Engineer: The target is a bacterial Pleckstrin homology domain-containing protein, and the starting design is an 89-residue minibinder. How does it sit?

Target: MAYVKYKELTKYFNFNKEIEIKELPKYVLDYVNDNEKIYKAYKTKRDKAVFTDKRMILFDVSVLSTVKKIHIIPYKSISTAAISFKPTKSSIFISFDSGYQMRLDFINQNADSKTELRKLYSKIMDSIL

Starting design: GDDDDDDLSIPELLARYERESRRFFSALLAADDDDDDDGGFNAAAAEAWLKPYVIFRKLLRRASPEEREEIKEVRKEIAEENIEMAEKS

Structure prediction before any mutation:
């Protein structure tokens, strides 16, 4: 049952492209602490996502546009992870201490964006200790 | 049976964790991904992923604080191996 919840989230959070941190709207920046550094930000299918030095934050505005859901995932809650590079997409697979599983799908990949994704995965793995 | 992990020492569990992790990475990297219409794990991948996860949780539950730090370092080494395998595929 827990896996079904994150499967639905994965479907709505296709990471379409990296975006510049300076382009992030105020409502995103308000969730990042003053001492927290943003490594990467992405435009997703439904909204935006940020990866900081401590956590990922997935912004999910409902299809009605008036209700925002925000999913905060501290890296320390991650038990195991894996990465794959496929022609149509690259994916980071995550299992949590709770037993939930999640897949982050990164589309529109080329060689440069795959290199950046590898670096992001390495940073996440460094932080789960 | 399936519960013979309970009799293994920490080093034996670590060795099995490494083997099951490599088995999962190989399966993940070799599979044609025809299950992405829902964005989740397919049934076989989800089952294969559970083995290293369950072993890892057993390791953390049984290990001393010093052993937990060693287990976390092994997890980091396995993650680096996963990247290396993924880049070769």
């Amino acid at each position: 049952m827990a896996y079904v919840k994150y499967k639905e989230l994965t479907k709505y959070f296709n990471f379409n492209k990296e975006i510049e941190i300076k382009e992030l709207p105020k409502y995103v920046l308000d969730y990042v602490n003053d001492n927290e550094k943003i490594y990467k930000a992405y435009k997703t299918k439904r909204d935006k996502a940020v990866f900081t030095d401590k956590r990922m934050i997935l912004f999910d505005v409902s299809v009605l546009s008036t209700v925002k859901k925000i999913h905060i995932i501290p890296y320390k809650s991650i038990s195991t992870a894996a990465i794959s590079f496929k022609p149509t997409k690259s994916s980071i697979f995550i299992s949590f201490d709770s037993g939930y599983q999640m897949r982050l799908d990164f589309i529109n990949q080329n060689a440069d964006s795959k290199t950046e994704l590898r670096k992001l995965y390495s940073k996440i793995m460094d932080s789960i200790l | 049976g399936d519960d013979d992990d309970d009799d293994l020492s920490i080093p034996e569990l670590l060795a099995r964790y490494e083997r099951e992790s490599r088995r999962f990475f190989s399966a993940l990297l070799a599979a044609d991904d025809d299950d992405d219409d829902d964005g989740g794990f397919n049934a076989a991948a989800a089952e294969a992923w559970l083995k290293p996860y369950v072993i890892f949780r057993k390791l953390l539950r049984r290990a001393s604080p010093e052993e937990r730090e060693e287990i976390k370092e092994v997890r980091k080494e396995i993650a680096e191996e996963n990247i290396e395998m993924a880049e070769k595929s």

Analyst: It has no reliably predicted position on the target. All structures and binding effects here come from computation, not measurement. Each variant is built on the best design so far, the incumbent, and compared with it.

Engineer: Tell me what L29V with D36E does to predicted affinity.

Analyst: Raises it greatly, and a defined pose appears. Binder Val29, in helix 2, hydrogen-bonds through its backbone to target Lys86, while Glu36, in a binder loop, makes no lasting contact. Leucine has the same backbone, so that bond alone doesn't explain the gain. The pair becomes the incumbent.

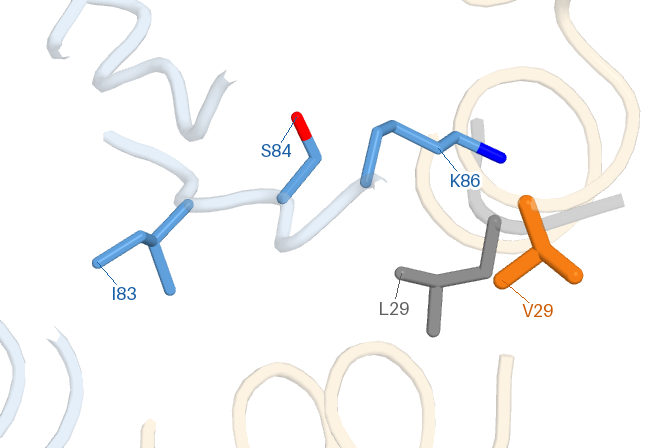
L29V near target Ile83, Ser84 and Lys86, with the old side chain gray, the new one orange and target residues blue. Throughout, dashed lines are the polar contacts of just the one model drawn; only those that persist from model to model count as bonds in the text.

Engineer: In the model, do D38P, Y53H, F56V and R75M tighten or loosen the complex?

Analyst: They loosen it severely, and the pose is lost. In the incumbent, binder Tyr53 and Phe56 of helix 3 cover the strand around target Ser79, Arg75 of helix 4 hydrogen-bonds to that serine's backbone, and loop residue Asp38 has no steady partner. Any of the four could contribute.

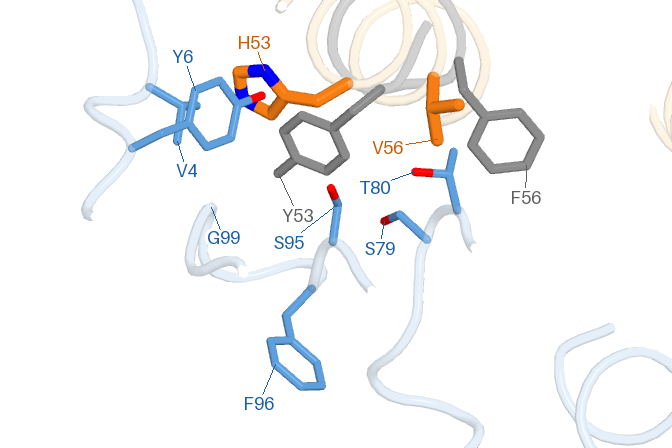
Y53H and F56V laid onto the earlier design's pose, near target Ser79, Thr80 and Ser95.

Engineer: Should I expect Y53H alone to leave binding intact, or change it?

Analyst: Expect a change, much for the worse, again without a settled pose. Binder Tyr53 lies against target Ser79, Ser95 and Gly99 and hydrogen-bonds to the backbone of Phe96, Asp97 and Gly99. Histidine is shorter and lacks the hydroxyl, so it presumably cannot reproduce that network in this design.

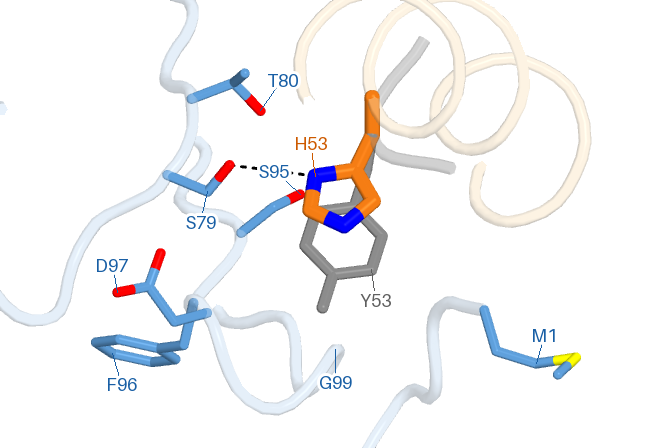
Y53H beside target Ser79, Ser95, Phe96, Asp97 and Gly99.

Engineer: Does L28Y improve computed affinity?

Analyst: No, it drops. Binder Leu28, in helix 2, rests on target Ser84 and Phe93, with a backbone hydrogen bond to Lys86. Tyrosine only grazes Lys86 and Phe93, and binder Val29 loses its own bond to Lys86. New contacts elsewhere don't compensate; the ring may be too bulky here.

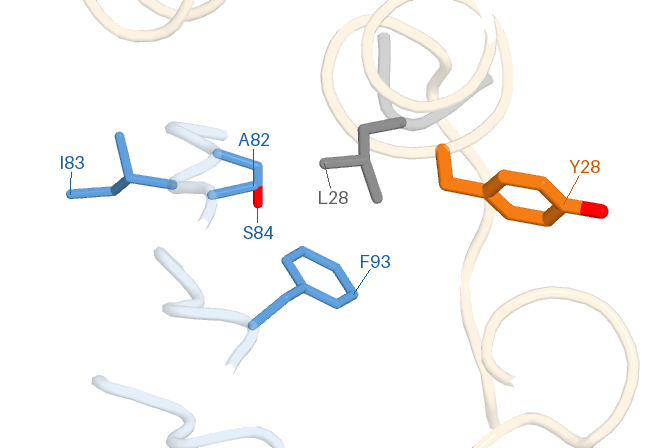
L28Y near target Ser84 and Phe93.

Engineer: Is the A31K variant predicted to bind more tightly than the incumbent?

Analyst: No, less tightly. Ala31, in the binder's loop, has a backbone hydrogen bond to target Lys86. Lysine loses it, and binder Asp33 also slips off Lys86. Two neighbouring positive charges plausibly repel.

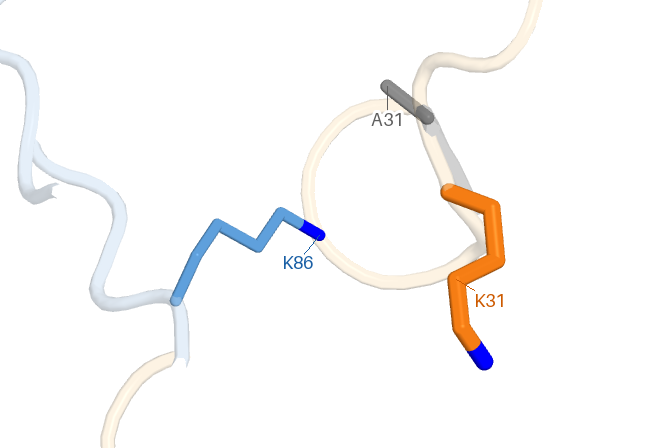
A31K beside target Lys86.

Engineer: What happens to binding when the binder carries Y53L?

Analyst: It is predicted to deteriorate sharply, with no dependable pose. Leucine's side chain offers no hydrogen bonds to replace the tyrosine's links to the target backbone around Asp97, which suggests that hydrophobic bulk is a poor substitute here.

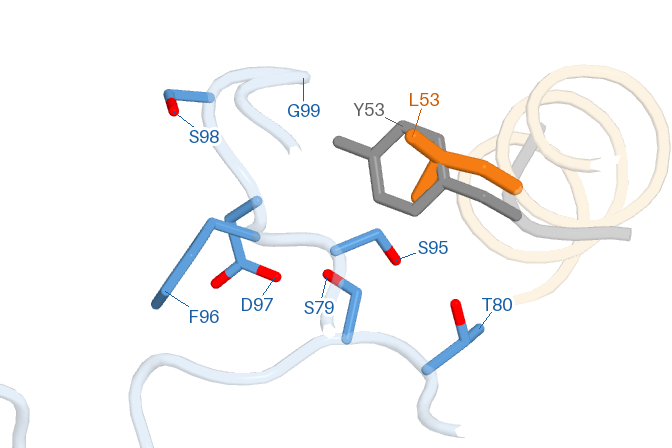
Y53L near target Ser79, Ser95, Phe96, Asp97 and Gly99.

Engineer: Tell me what F24V, G40N, F41D and V54Y do to modelled affinity.

Analyst: They lower it greatly, and the binder no longer settles. Binder Phe24 in helix 2 and Phe41 in the loop both lean on target Phe93, so shrinking one and charging the other probably strips that hydrophobic patch of cover. Binder Gly40 makes only glancing contact and Val54 nothing steady, but their effects can't be separated.

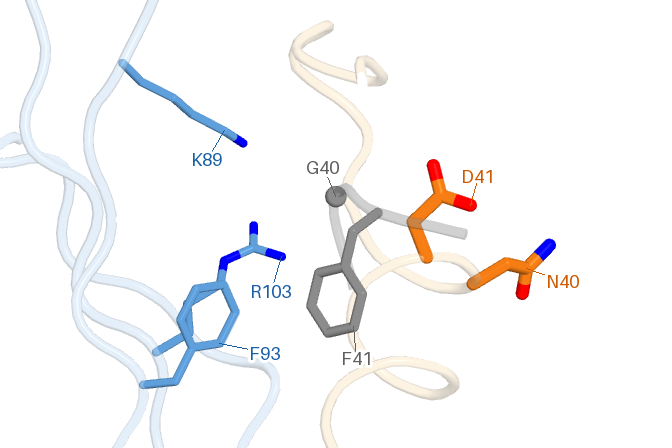
F41D and G40N laid onto the earlier design's pose, near target Lys89, Phe93 and Arg103.

Engineer: Does A79T tighten or loosen the modelled complex?

Analyst: It tightens it. Binder Ala79, in helix 4, only brushes target Met125. Threonine reaches both Met125 and Tyr121 on the target's helix, so the larger side chain likely fills a gap. This variant is the new incumbent.

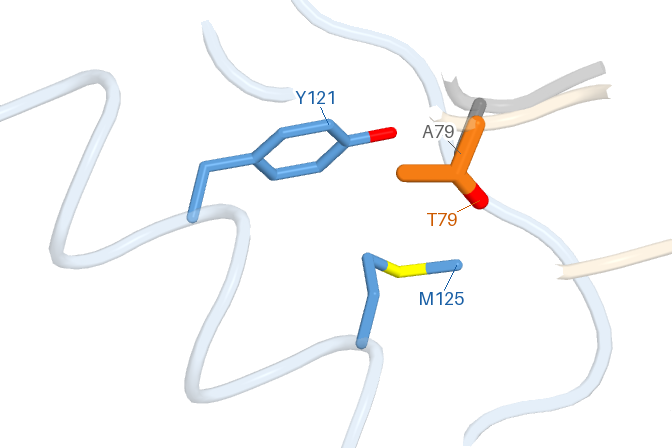
A79T against target Tyr121 and Met125.

Engineer: Should I expect R57M to preserve binding or change it?

Analyst: Change it, much for the worse, by prediction. Binder Arg57, in helix 3, forms a salt bridge with target Asp97 and a hydrogen bond to Ser79. Methionine is long but uncharged and hardly meets either, so those polar interactions appear important in this incumbent.

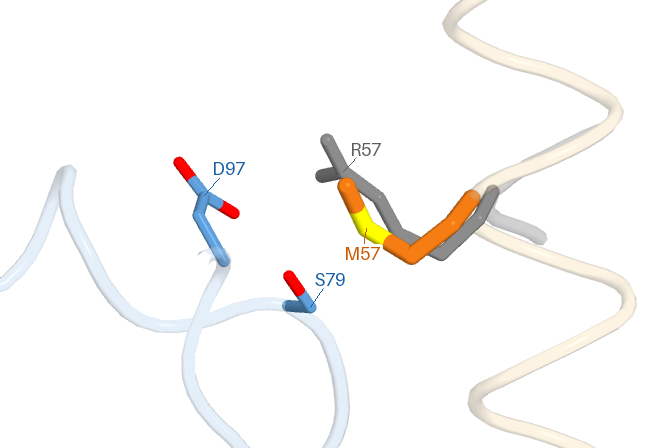
R57M near target Ser79 and Asp97.

Engineer: Do A31L and E87D together improve predicted affinity?

Analyst: No, it stays about level, and the incumbent stands. Binder Leu31 keeps the backbone bond to target Lys86 that lysine loses, consistent with charge being the trouble there. In binder helix 4, Asp87 retains the glutamate's contact with target Phe85 and salt bridge to Arg118.

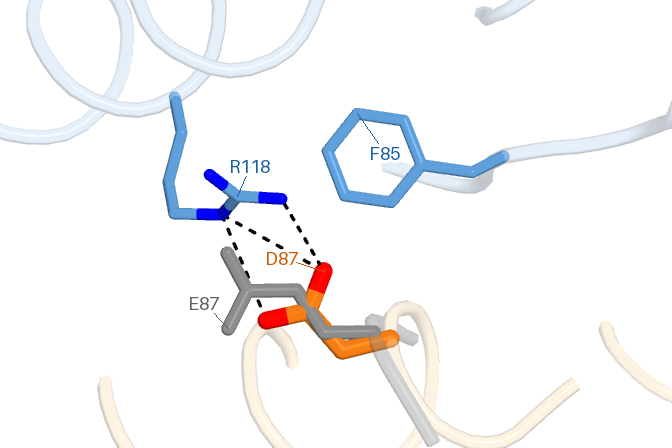
E87D beside target Phe85 and Arg118.

Engineer: With D34E and Y53L, is the variant computed to bind more tightly than the incumbent?

Analyst: No, less tightly, though it holds a pose. Binder Leu53 touches only target Ser95, giving up the tyrosine's hydrogen bonds, and binder Arg57 loses hold of target Ser79 and Asp97. Binder loop position 34 has no steady partner either way. The contacts don't say why leucine costs less this time.

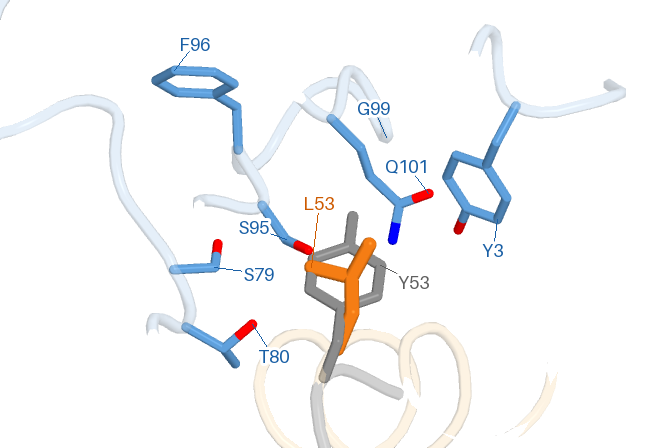
Y53L near target Ser79, Ser95, Phe96 and Gly99.

Engineer: What happens to binding with R57K?

Analyst: It probably deteriorates, in the model. Lysine keeps the charge but scarcely reaches target Ser79 or Asp97. It fares better than methionine, so charge may help, but bridging both residues seems to take arginine's longer, forked end.

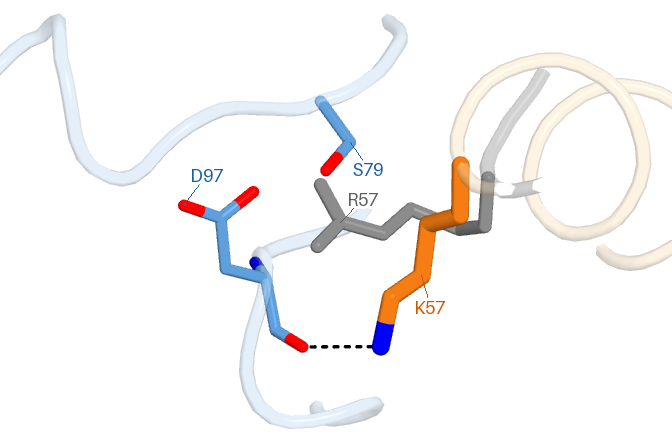
R57K near target Ser79 and Asp97.

Engineer: Tell me how Y17T, D34W, N82V and E87Q affect predicted affinity.

Analyst: They lower it steeply, leaving no credible pose. Binder Asn82, in helix 4, hydrogen-bonds to target Tyr121 and the Ile83 backbone, which valine's side chain cannot do. Binder Gln87 lacks the charge for a salt bridge to target Arg118. These are likelier causes than binder positions 17 and 34, which have little or no contact, but none is isolated.

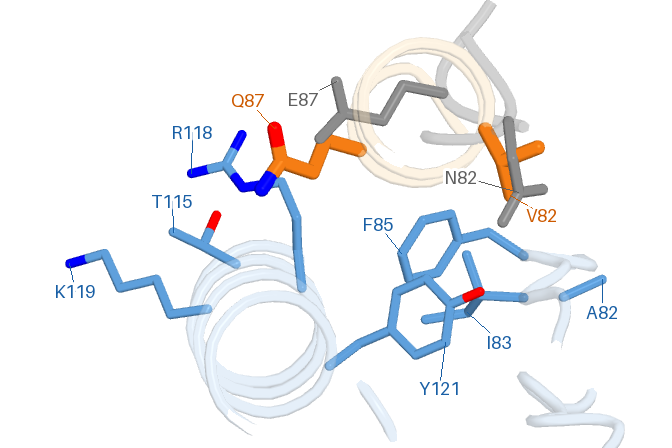
N82V and E87Q laid onto the earlier design's pose, near target Ile83, Phe85, Arg118 and Tyr121.

Engineer: In the model, do D33E, A46V, Y53H and F56L tighten or loosen the complex?

Analyst: They tighten it, and all four enter the incumbent. Binder Glu33, longer than aspartate, keeps its contacts with target Lys86, Pro87 and Thr88 and adds Lys89. Binder Val46 gains a contact with target Tyr3, while Leu56 keeps target Thr80 but leaves Ser79. Binder His53 hydrogen-bonds to that serine, as binder Arg57 stops doing so.

Engineer: Why does histidine fare differently here?

Analyst: Its surroundings differ. Perhaps the smaller Leu56 lets binder helix 3 settle differently, but no single substitution can take the credit.

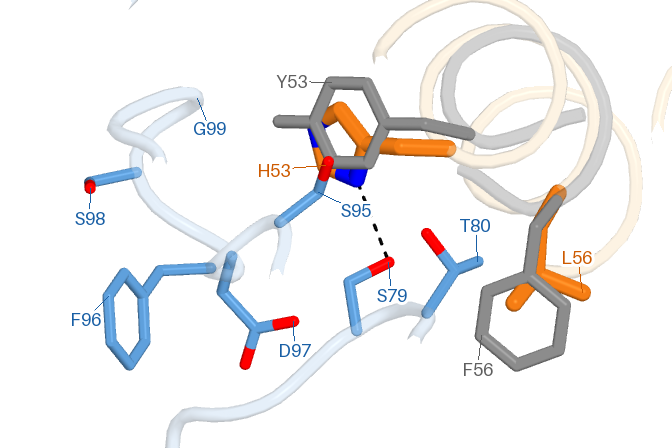
Y53H and F56L near target Ser79, Thr80, Ser95 and Asp97.

Engineer: Should I expect P52A with E87D to leave binding intact?

Analyst: No, expect it to worsen greatly, with the pose gone. Binder Pro52, in helix 3, only skims target Thr80, and Glu87 pairs with target Arg118. E87D is tolerated in the earlier variant, so proline's effect on helix shape is a suspect, although the shorter acid could matter more now. The contacts don't settle it.

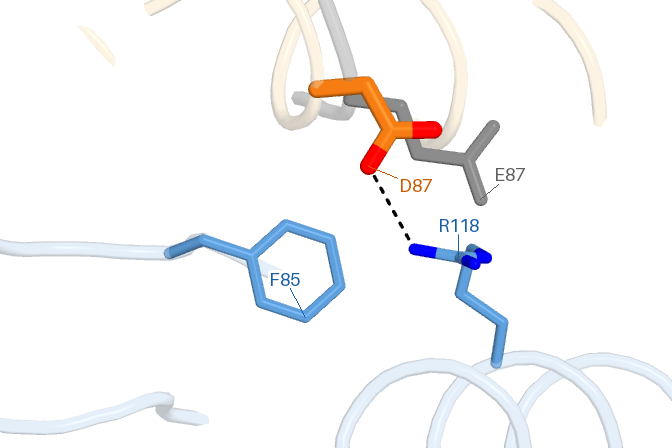
E87D near target Phe85 and Arg118.

Engineer: Does A45V improve computed affinity?

Analyst: Yes, it improves. Binder Ala45, in helix 3, has no steady contact, whereas valine reaches target Phe93, probably adding hydrophobic cover. Binder Gly40 gains a backbone bond to target Arg103, although binder Glu33 loses some loop contacts. The variant becomes the incumbent.

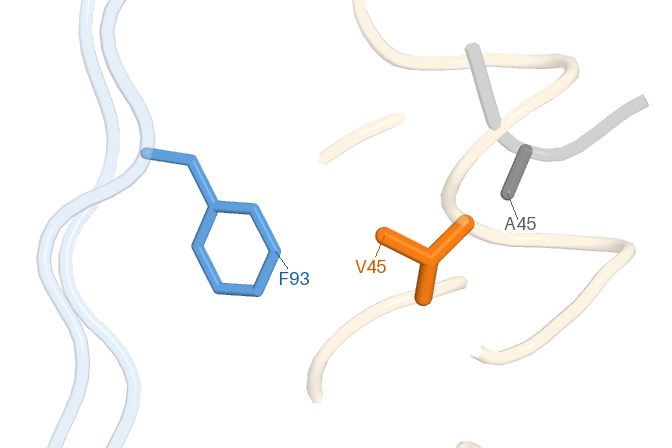
A45V against target Phe93.

Engineer: Is the variant with F25E, E36K, L50M and R75F predicted to bind more tightly than the incumbent?

Analyst: No, far less tightly, and it finds no stable placement. Binder Glu25 puts a charge where phenylalanine covers target Ala82, and binder Lys36 reverses the charge that pairs with target Lys89. Binder Phe75 lacks arginine's donors for the target Ser79 backbone. L50M, beside target Gln101, looks milder, but the blame can't be divided.

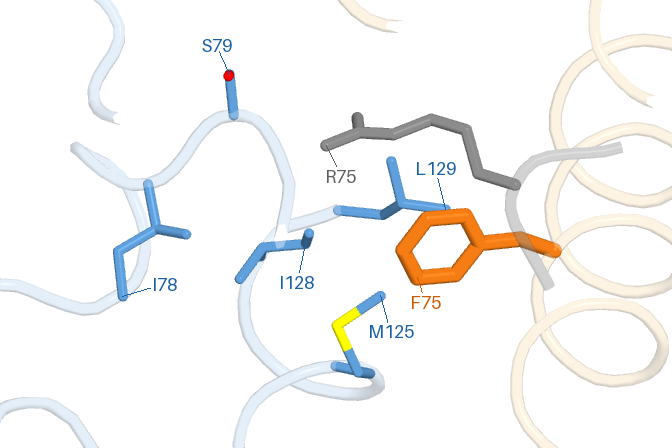
R75F near target Ser79, Ile128 and Leu129.

Engineer: Which design is best overall?

Analyst: The one carrying L29V, D33E, D36E, A45V, A46V, Y53H, F56L and A79T. Its predicted binding is far better than the start's, with a confidently modelled interface.

Final design: GDDDDDDLSIPELLARYERESRRFFSALVAADEDDEDDGGFNAAVVEAWLKPHVILRKLLRRASPEEREEIKEVRKEITEENIEMAEKS

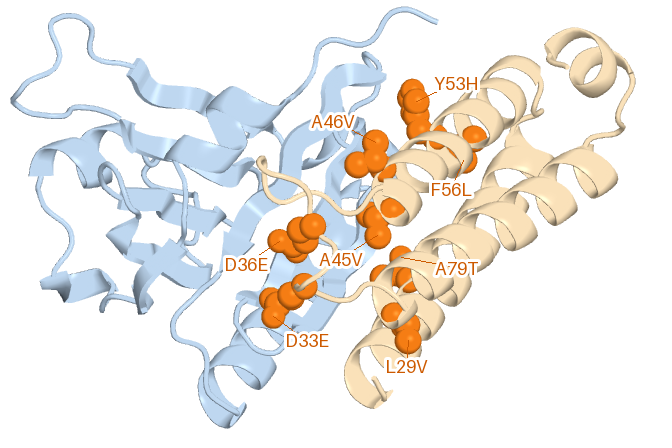
The whole final complex, with the target pale blue, the binder pale orange and side chains that differ from the start as orange spheres.

Engineer: What does this target want from a binder?

Analyst: The predictions favor hydrophobic cover over the target's strands around Ala82 and Phe93, supplied by binder Phe24, Phe25, Leu28, Val45 and Trp49. They favor acidic binder residues at 33 and 36 facing target Lys89, and binder backbone hydrogen bonds to target Lys86. Along the target's helix, they favor binder Thr79 against Met125, Asn82 bonding to Tyr121, and an acid at 87 opposite Arg118.

Near target Ser79 and Asp97, they favor hydrogen-bonding side chains: binder Arg75, plus either Tyr53 with Arg57 or, alongside its companion substitutions, His53. They disfavor tyrosine at binder position 28, lysine at 31, leucine at 53, and methionine or lysine at 57 while arginine bridges those target residues. Stripping several aromatic or polar contacts at once tends to cost the predicted pose altogether.